# Editing a minibinder against a Salinibacter VapC toxin

The target is a type II toxin-antitoxin system VapC family toxin from Salinibacter sp.

Target sequence: MKLLLDTYTLIYALARPDDLKEPAQTELADPENEVFFTPANVWEIEIKVSIGKLERPATDVVRAAQSSFTELLISSAHAATAGQLPMHHRDPFDRVIIAQGQEEGCTIVTPDDKFPLYDVDVIDG

Starting binder: NRLEGLSPEERGELESELSFMLILHIRQLKRMVAAGASDQELWDKQKDFFEIAPDIDHGDVKRAIEESFPPATARRLKRLMEEVLAYMASQ

Co-folded model of the target and the binder:
Amino acid sequence: MKLLLDTYTLIYALARPDDLKEPAQTELADPENEVFFTPANVWEIEIKVSIGKLERPATDVVRAAQSSFTELLISSAHAATAGQLPMHHRDPFDRVIIAQGQEEGCTIVTPDDKFPLYDVDVIDG
Amino acid sequence: NRLEGLSPEERGELESELSFMLILHIRQLKRMVAAGASDQELWDKQKDFFEIAPDIDHGDVKRAIEESFPPATARRLKRLMEEVLAYMASQ
Repeated sequence: MKLLLDTYTLIYALARPDDLKEPAQTELADPENEVFFTPANVWEIEIKVSIGKLERPATDVVRAAQSSFTELLISSAHAATAGQLPMHHRDPFDRVIIAQGQEEGCTIVTPDDKFPLYDVDVIDG
Repeated sequence: NRLEGLSPEERGELESELSFMLILHIRQLKRMVAAGASDQELWDKQKDFFEIAPDIDHGDVKRAIEESFPPATARRLKRLMEEVLAYMASQ
């Protein structure tokens, strides 16, 4: 499978793995799965740290993600799709992740109950 | 060893983090070997791992390699690992 992590799942995989649900742990560890992270994850982390909504993890999450996973860059097609999504989810970072998942045929690993409302496969994170 | 001086909760969290990082490292090595990665590529990947996880027990890494790969591949990866560790110690 091609997996794309939402920001919560990325942080927990690399900084608090005991808090990941067992399906996410199993699928992220499986070498048959292609596991992606996105600049949208990094952008969300940095903004939330900057505005005080997230304590900066001791682990360098970006470097660990680059070592452990494949970066899925954001295209203009992803951005256009994100802008055109139905308004179930308003968070611009999550909308980009959903759009990337649709355009690239990824299953999204996320605990967020709004992701299944879109035309994308989801694994609980 | 950064485990010294940590509370039991902090030590447990770090050990859990390092354990899962090792699982992900092995996963990535399996993918690279299956794709025909060169010795240089495997050397580079292992160096990057030890840079992001400097506190990992090297015995744990060797044991994970032995348990996860056929004997010839495990010997290759462990040899490259030792070369990485020697290089890093010389810097």

All structures and binding outcomes here are computed predictions, with no affinity measurements behind them.

## Round 1: Leu24

With glutamate in place of Leu24 in helix 1, the binder is predicted to bind far more weakly, so the starting design remains the parent sequence. Leucine rests against the target's Ser68 and Phe69, whereas the variant cannot be placed reliably. The likely problem is burying a charge beside an aromatic ring.

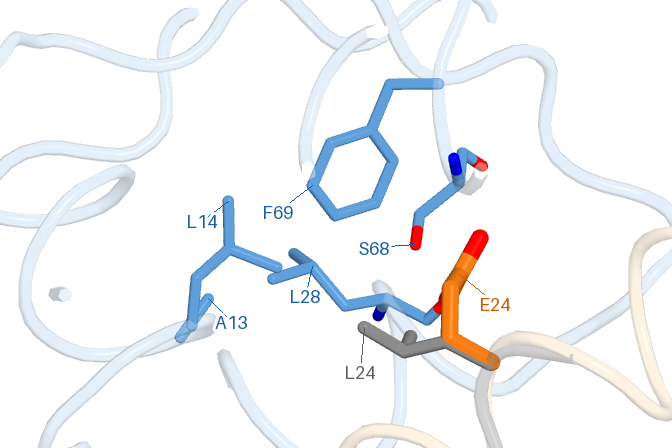
Glutamate (orange) in place of Leu24 (gray), overlaid on the earlier design's pose, with target Ala13, Leu14, Leu28, Ser68 and Phe69 in blue. Here and below, any dashes link polar atoms that lie close in one sampled model; only those that persist from model to model count as bonds in the text.

## Round 2: Asp48

Asparagine in place of Asp48 in helix 2 leaves predicted binding about the same and is not kept. Aspartate forms a salt bridge with target Arg63 and a hydrogen bond with Ser67, while the neutral amide only grazes them. Those bonds apparently contribute little.

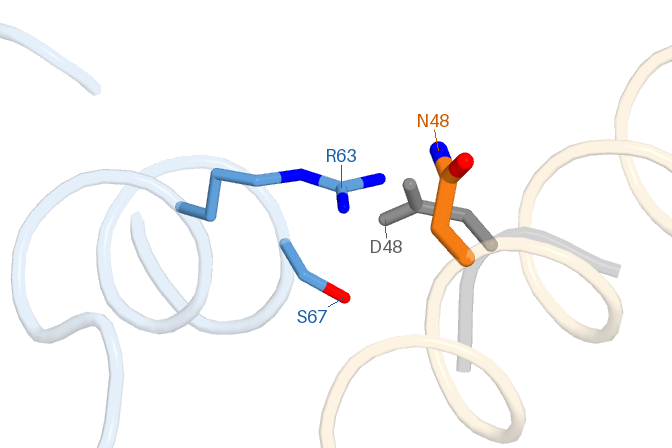
Asparagine in place of Asp48, with target Arg63 and Ser67.

## Round 3: Ile52

The calculation is indifferent to valine in place of Ile52 in helix 2, and isoleucine stays. Both side chains lie against target Arg63 and Ala64, so the smaller branched residue seems sufficient.

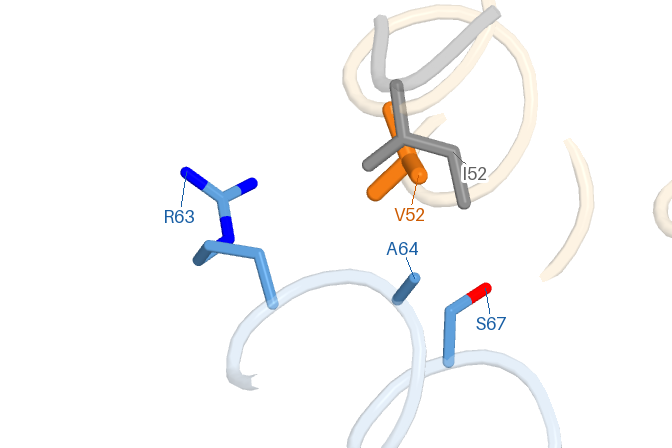
Valine in place of Ile52, with target Arg63, Ala64 and Ser67.

## Round 4: Arg27

Asparagine in place of Arg27 in helix 1 is favored by the calculation and enters the parent sequence. Arginine hydrogen-bonds to the target backbone at Leu28, Asn33 and Ser68 and touches Ala29, Asp30, Pro31 and Val35. Asparagine bonds to the Ala29 backbone instead and stays against Pro31.

Elsewhere, binder Gln28 meets target Ser68, and binder Lys45 bonds to the backbone of target Ser67. Binder Phe20 leaves target Gln25, while the binder's Lys30 loses its packing, and Arg31 its hydrogen bond, with target Pro31. These exchanges do not clearly explain the gain, though a short amide may cost less to immobilize and strip of water than arginine.

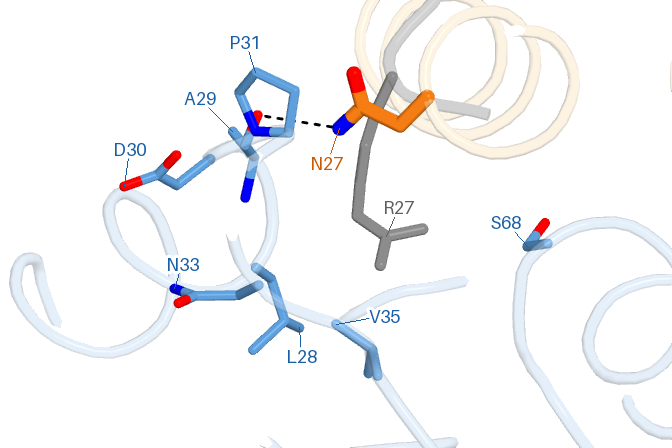
Asparagine in place of Arg27, with target Leu28 through Pro31, Asn33, Val35 and Ser68.

## Round 5: Glu51

Lysine in place of Glu51 in helix 2 hardly alters predicted binding and is dropped. A salt bridge with target Arg63 gives way to neighboring positive charges, and binder Glu17 loses its hydrogen bond to target Thr59. Water may screen the charges enough to make the reversal tolerable.

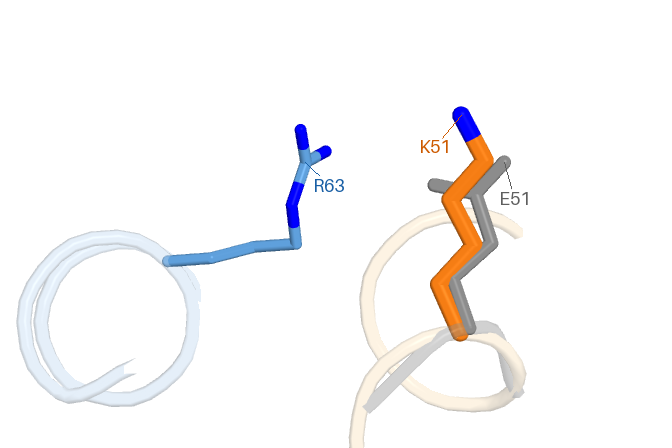
Lysine in place of Glu51, with target Arg63.

## Round 6: Phe20

Tyrosine in place of Phe20 in helix 1 is predicted to bind about as tightly, and the parent sequence stands. Phenylalanine sits against target Ala13 and Pro17. Tyrosine touches Pro17, Gln25 and Ala29 and hydrogen-bonds to the Gln25 backbone. That bond perhaps just repays the cost of taking the hydroxyl out of water.

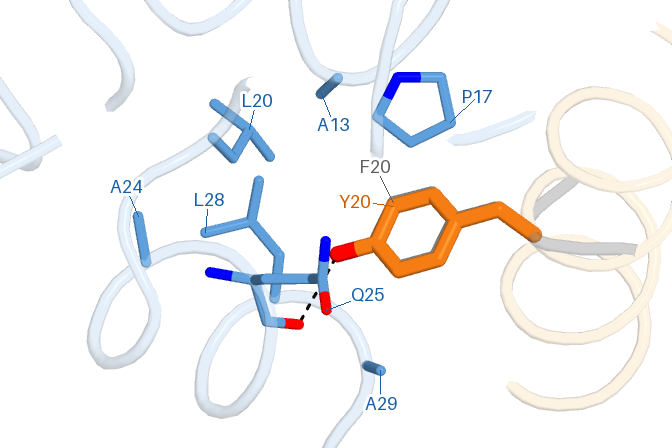
Tyrosine in place of Phe20, with target residues including Ala13, Pro17, Gln25 and Ala29.

## Round 7: Phe20

Isoleucine in place of Phe20 is strongly disfavored by the calculation and discarded. With the ring against target Ala13 and Pro17 gone, no dependable binding arrangement emerges. Since tyrosine is tolerated, a flat aromatic shape seems to matter more than hydrophobicity alone.

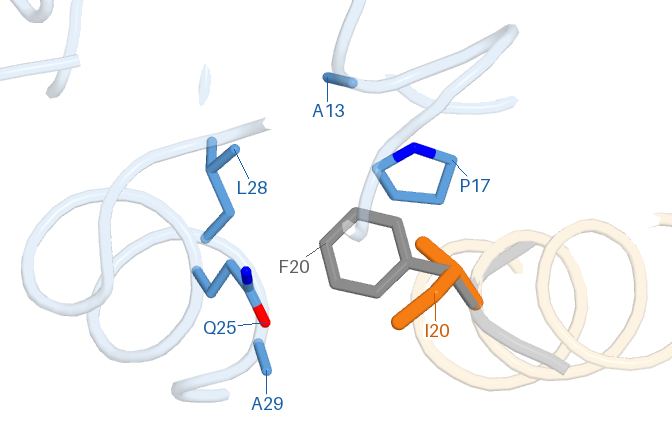
Isoleucine in place of Phe20, with target Ala13, Pro17, Gln25, Leu28 and Ala29.

## Round 8: Gly59

Glutamate in place of Gly59 in helix 3 has no appreciable effect on predicted binding, so glycine stays. Neither residue touches the target consistently, which probably leaves the added charge without a partner.

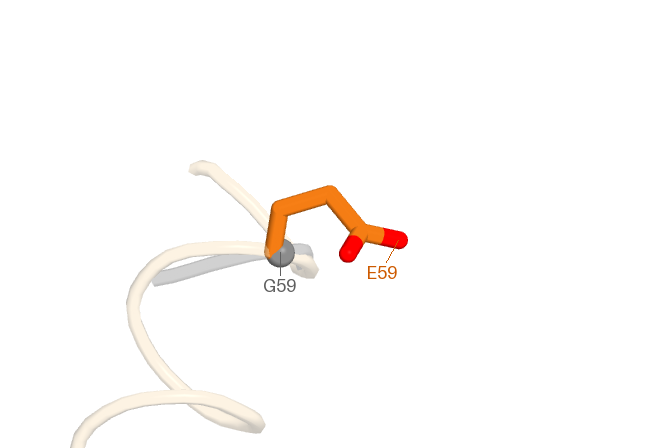
Glutamate in place of Gly59, with no target residue near enough to draw.

## Round 9: Arg31

Valine in place of Arg31 in helix 1 is predicted to bind much more weakly and is rejected. Both residues touch target Glu34, but valine's side chain cannot supply arginine's hydrogen bond to the Asn33 backbone. That loss plausibly outweighs new contacts from binder Phe20 to target Leu28 and from binder Gln28 to target Thr70.

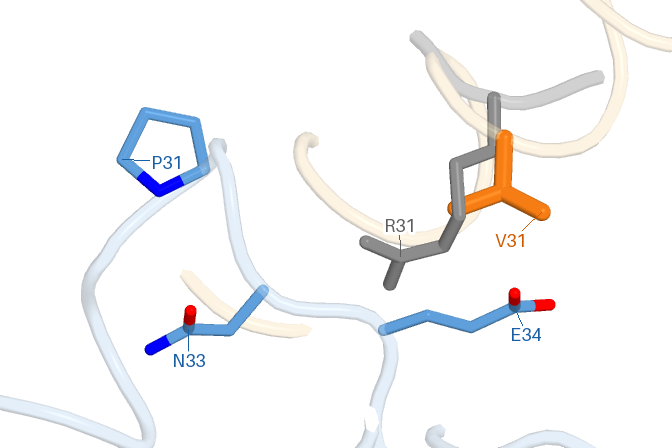
Valine in place of Arg31, with target Pro31, Asn33 and Glu34.

## Round 10: Phe20

The calculation heavily disfavors proline in place of Phe20, and phenylalanine remains. The aromatic contact with target Ala13 and Pro17 is removed, and the binder's placement becomes uncertain. Proline also lacks a backbone amide hydrogen, so it may distort helix 1.

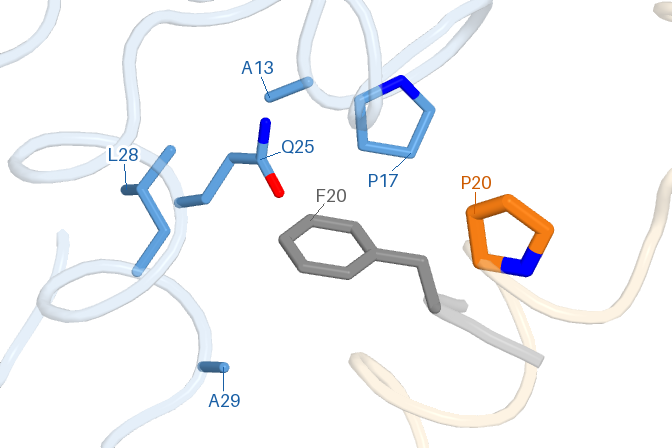
Proline in place of Phe20, with target Ala13, Pro17, Gln25, Leu28 and Ala29.

## Round 11: Glu82

Aspartate in place of Glu82 in helix 4 is neutral in the calculation and is not adopted. The edit shortens the side chain while preserving its charge, and neither version has a lasting target contact.

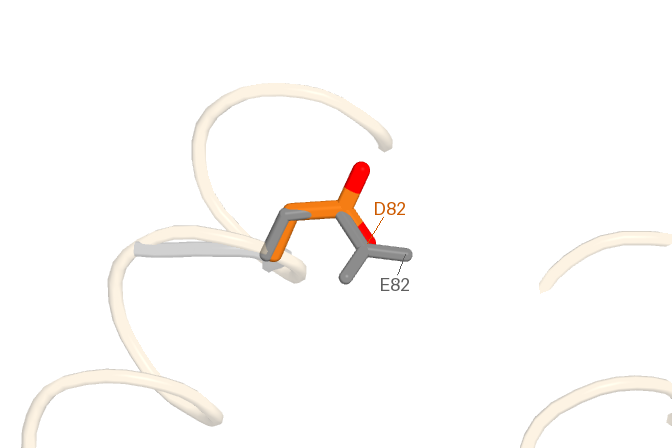
Aspartate in place of Glu82, with no target residue near enough to draw.

## Round 12: Phe20

With leucine in place of Phe20, the design is predicted to bind far more weakly and is set aside. Leucine keeps target Pro17 but trades Ala13 for Ala29. Binder Glu17 loses its bond to target Thr59, and binder Lys47 nears the similarly charged target Arg63. Leucine suits helices well, so the missing ring is the likeliest factor it shares with isoleucine and proline.

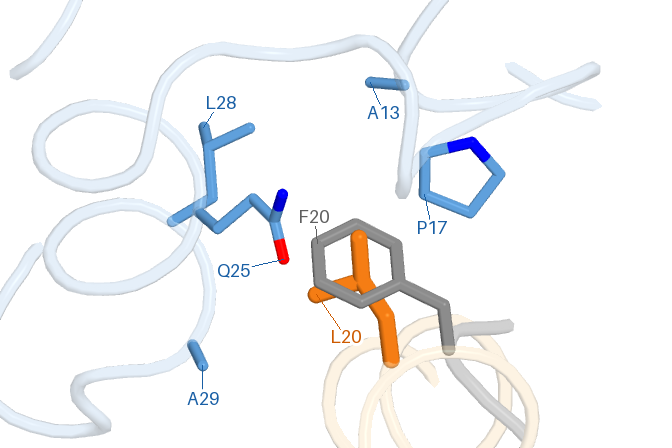
Leucine in place of Phe20, with target Ala13, Pro17, Gln25, Leu28 and Ala29.

## Round 13: Lys30

Proline in place of Lys30 in helix 1 is sharply disfavored by the calculation, so lysine stays. Lysine only brushes target Pro31, and proline holds no persistent contact. Binder Gln28 gains a bond to the backbone of target Ser68, but binder Lys45 loses a bond to target Ser67 and binder Lys47 approaches target Arg63. Since lysine makes so little contact, a disturbed helix is the more probable cause.

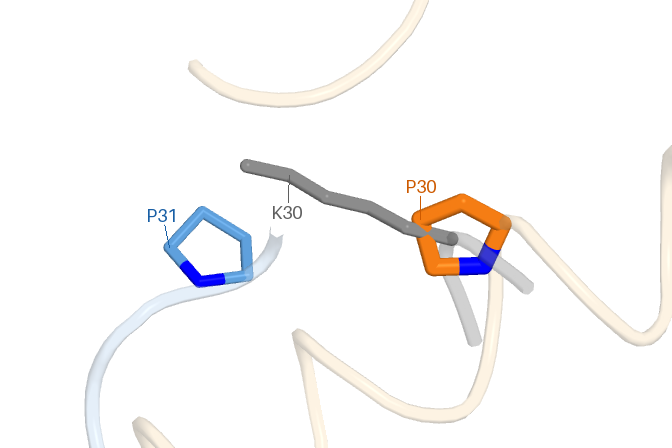
Proline in place of Lys30, with target Pro31.

## Round 14: Gln28

Methionine in place of Gln28 in helix 1 is predicted to bind more tightly and joins Asn27 in the parent sequence. Glutamine touches target Ser68 and Phe69 and hydrogen-bonds to the Phe69 backbone, whereas methionine simply leans on Phe69. Binder Lys45 also exchanges a bond to target Ser67 for one to the Gln66 backbone. A flexible nonpolar side chain may suit the aromatic neighbor better than an amide does.

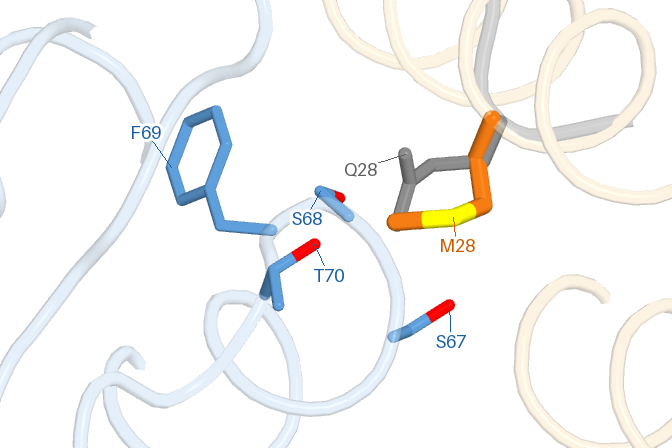
Methionine in place of Gln28, with target Ser67, Ser68, Phe69 and Thr70.

## Round 15: Gln40

Arginine in place of Gln40 in helix 2 leaves computed binding essentially unchanged and is not retained. Despite its length and charge, arginine finds no stable partner on the target, and neither does glutamine.

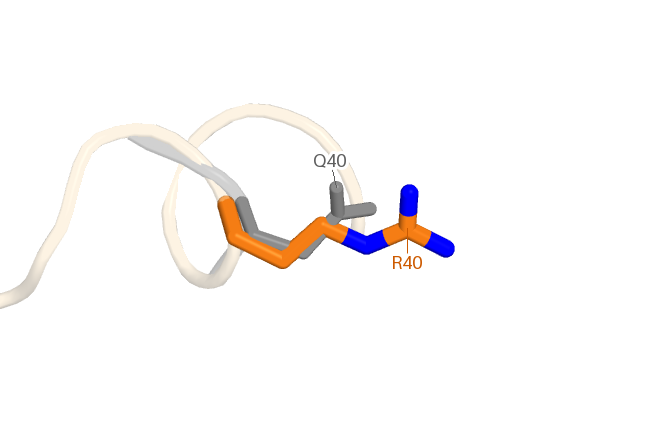
Arginine in place of Gln40, with no target residue near enough to draw.

## Round 16: Asn27

Alanine in place of Asn27 is predicted to bind much more weakly, so asparagine stays. Alanine still touches target Pro31 but loses the hydrogen bond to the Ala29 backbone. Binder Leu24 and Lys30 pick up target Leu28 and Pro31, respectively, and binder Lys45 reverses its round 14 exchange. Both arginine and asparagine bond to the target backbone, suggesting that this position needs a hydrogen-bond donor.

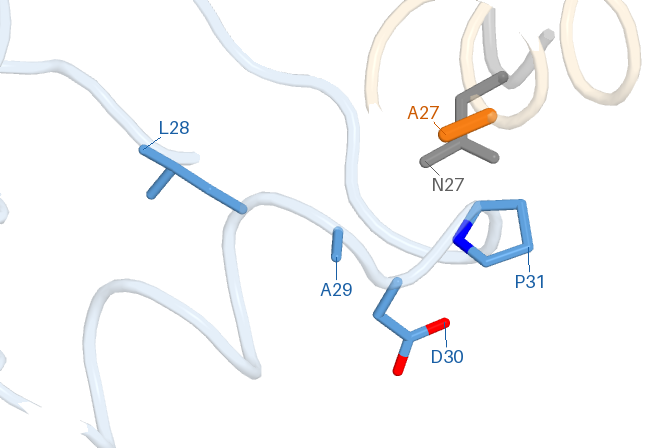
Alanine in place of Asn27, with target Leu28, Ala29, Asp30 and Pro31.

## Round 17: Glu17

The calculation favors glutamine in place of Glu17 in helix 1, and the edit is carried forward. Glutamine preserves the hydrogen bond to target Thr59, adds one to the Leu14 backbone and settles against Ala15. Its amide can donate to a backbone carbonyl, which a charged carboxylate cannot, and this probably explains the gain.

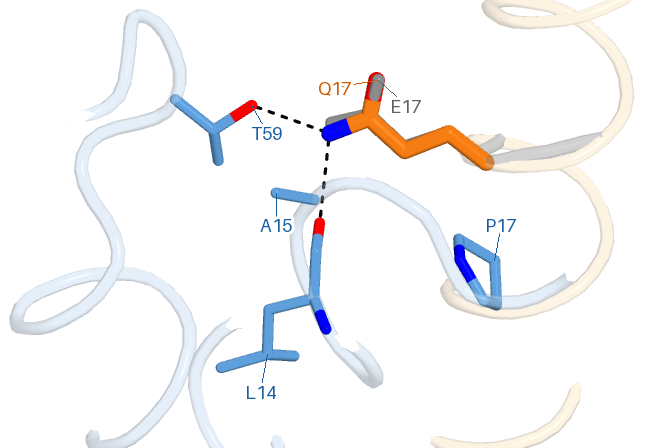
Glutamine in place of Glu17, with target Leu14, Ala15, Pro17 and Thr59.

## Round 18: Ser16

Lysine in place of Ser16 in helix 1 is predicted to bind about as well as the parent sequence, which keeps serine. A hydrogen bond to target Asp18 becomes a salt bridge with some packing. The cost of ordering a long side chain may cancel the attraction.

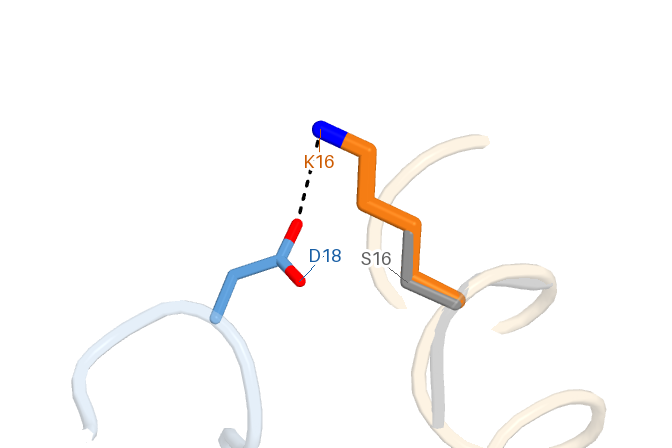
Lysine in place of Ser16, with target Asp18.

## Round 19: Glu13

Alanine in place of Glu13 in helix 1 is neither favored nor disfavored by the calculation, and glutamate stays. The salt bridge to target Arg16 disappears with nothing to replace it, suggesting that this charge pair is dispensable.

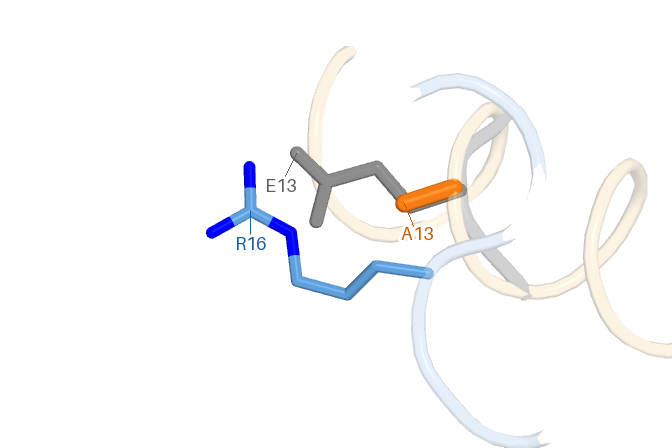
Alanine in place of Glu13, with target Arg16.

## What this target wants from a binder

The best design carries glutamine in place of Glu17, asparagine in place of Arg27 and methionine in place of Gln28. It is predicted to bind far more tightly than the starting binder, and its interface is modelled with confidence.

Final binder: NRLEGLSPEERGELESQLSFMLILHINMLKRMVAAGASDQELWDKQKDFFEIAPDIDHGDVKRAIEESFPPATARRLKRLMEEVLAYMASQ

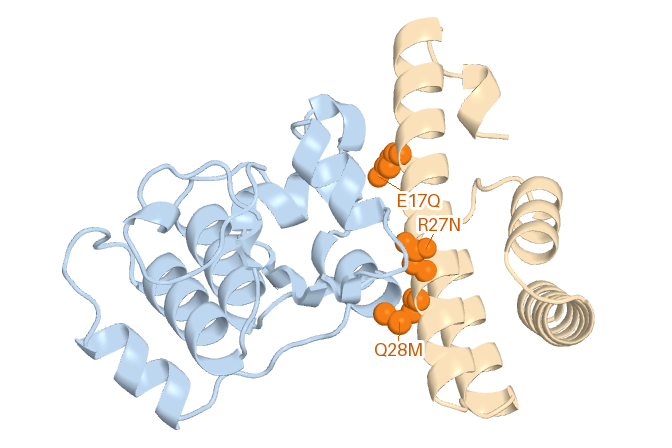
The final complex, with the target pale blue, the binder pale orange and the side chains that differ from the start as orange spheres.

The predictions favor an interface carried by the binder's helix 1. For packing, they prefer an aromatic ring at position 20 by target Pro17, leucine at 24 against target Ser68 and Phe69, and methionine at 28 against the same Phe69. They also favor side chains that hydrogen-bond to the target backbone: binder Gln17 to Leu14, Asn27 to Ala29 and Arg31 to Asn33.

Individual salt bridges from binder positions 13, 16, 48 and 51 make little computed difference, as do valine at 52 and the edits away from the interface at 40, 59 and 82. The predictions argue against losing the ring at 20, putting a negative charge at 24, using small nonpolar residues at 27 or 31, and introducing proline along the binding stretch of helix 1.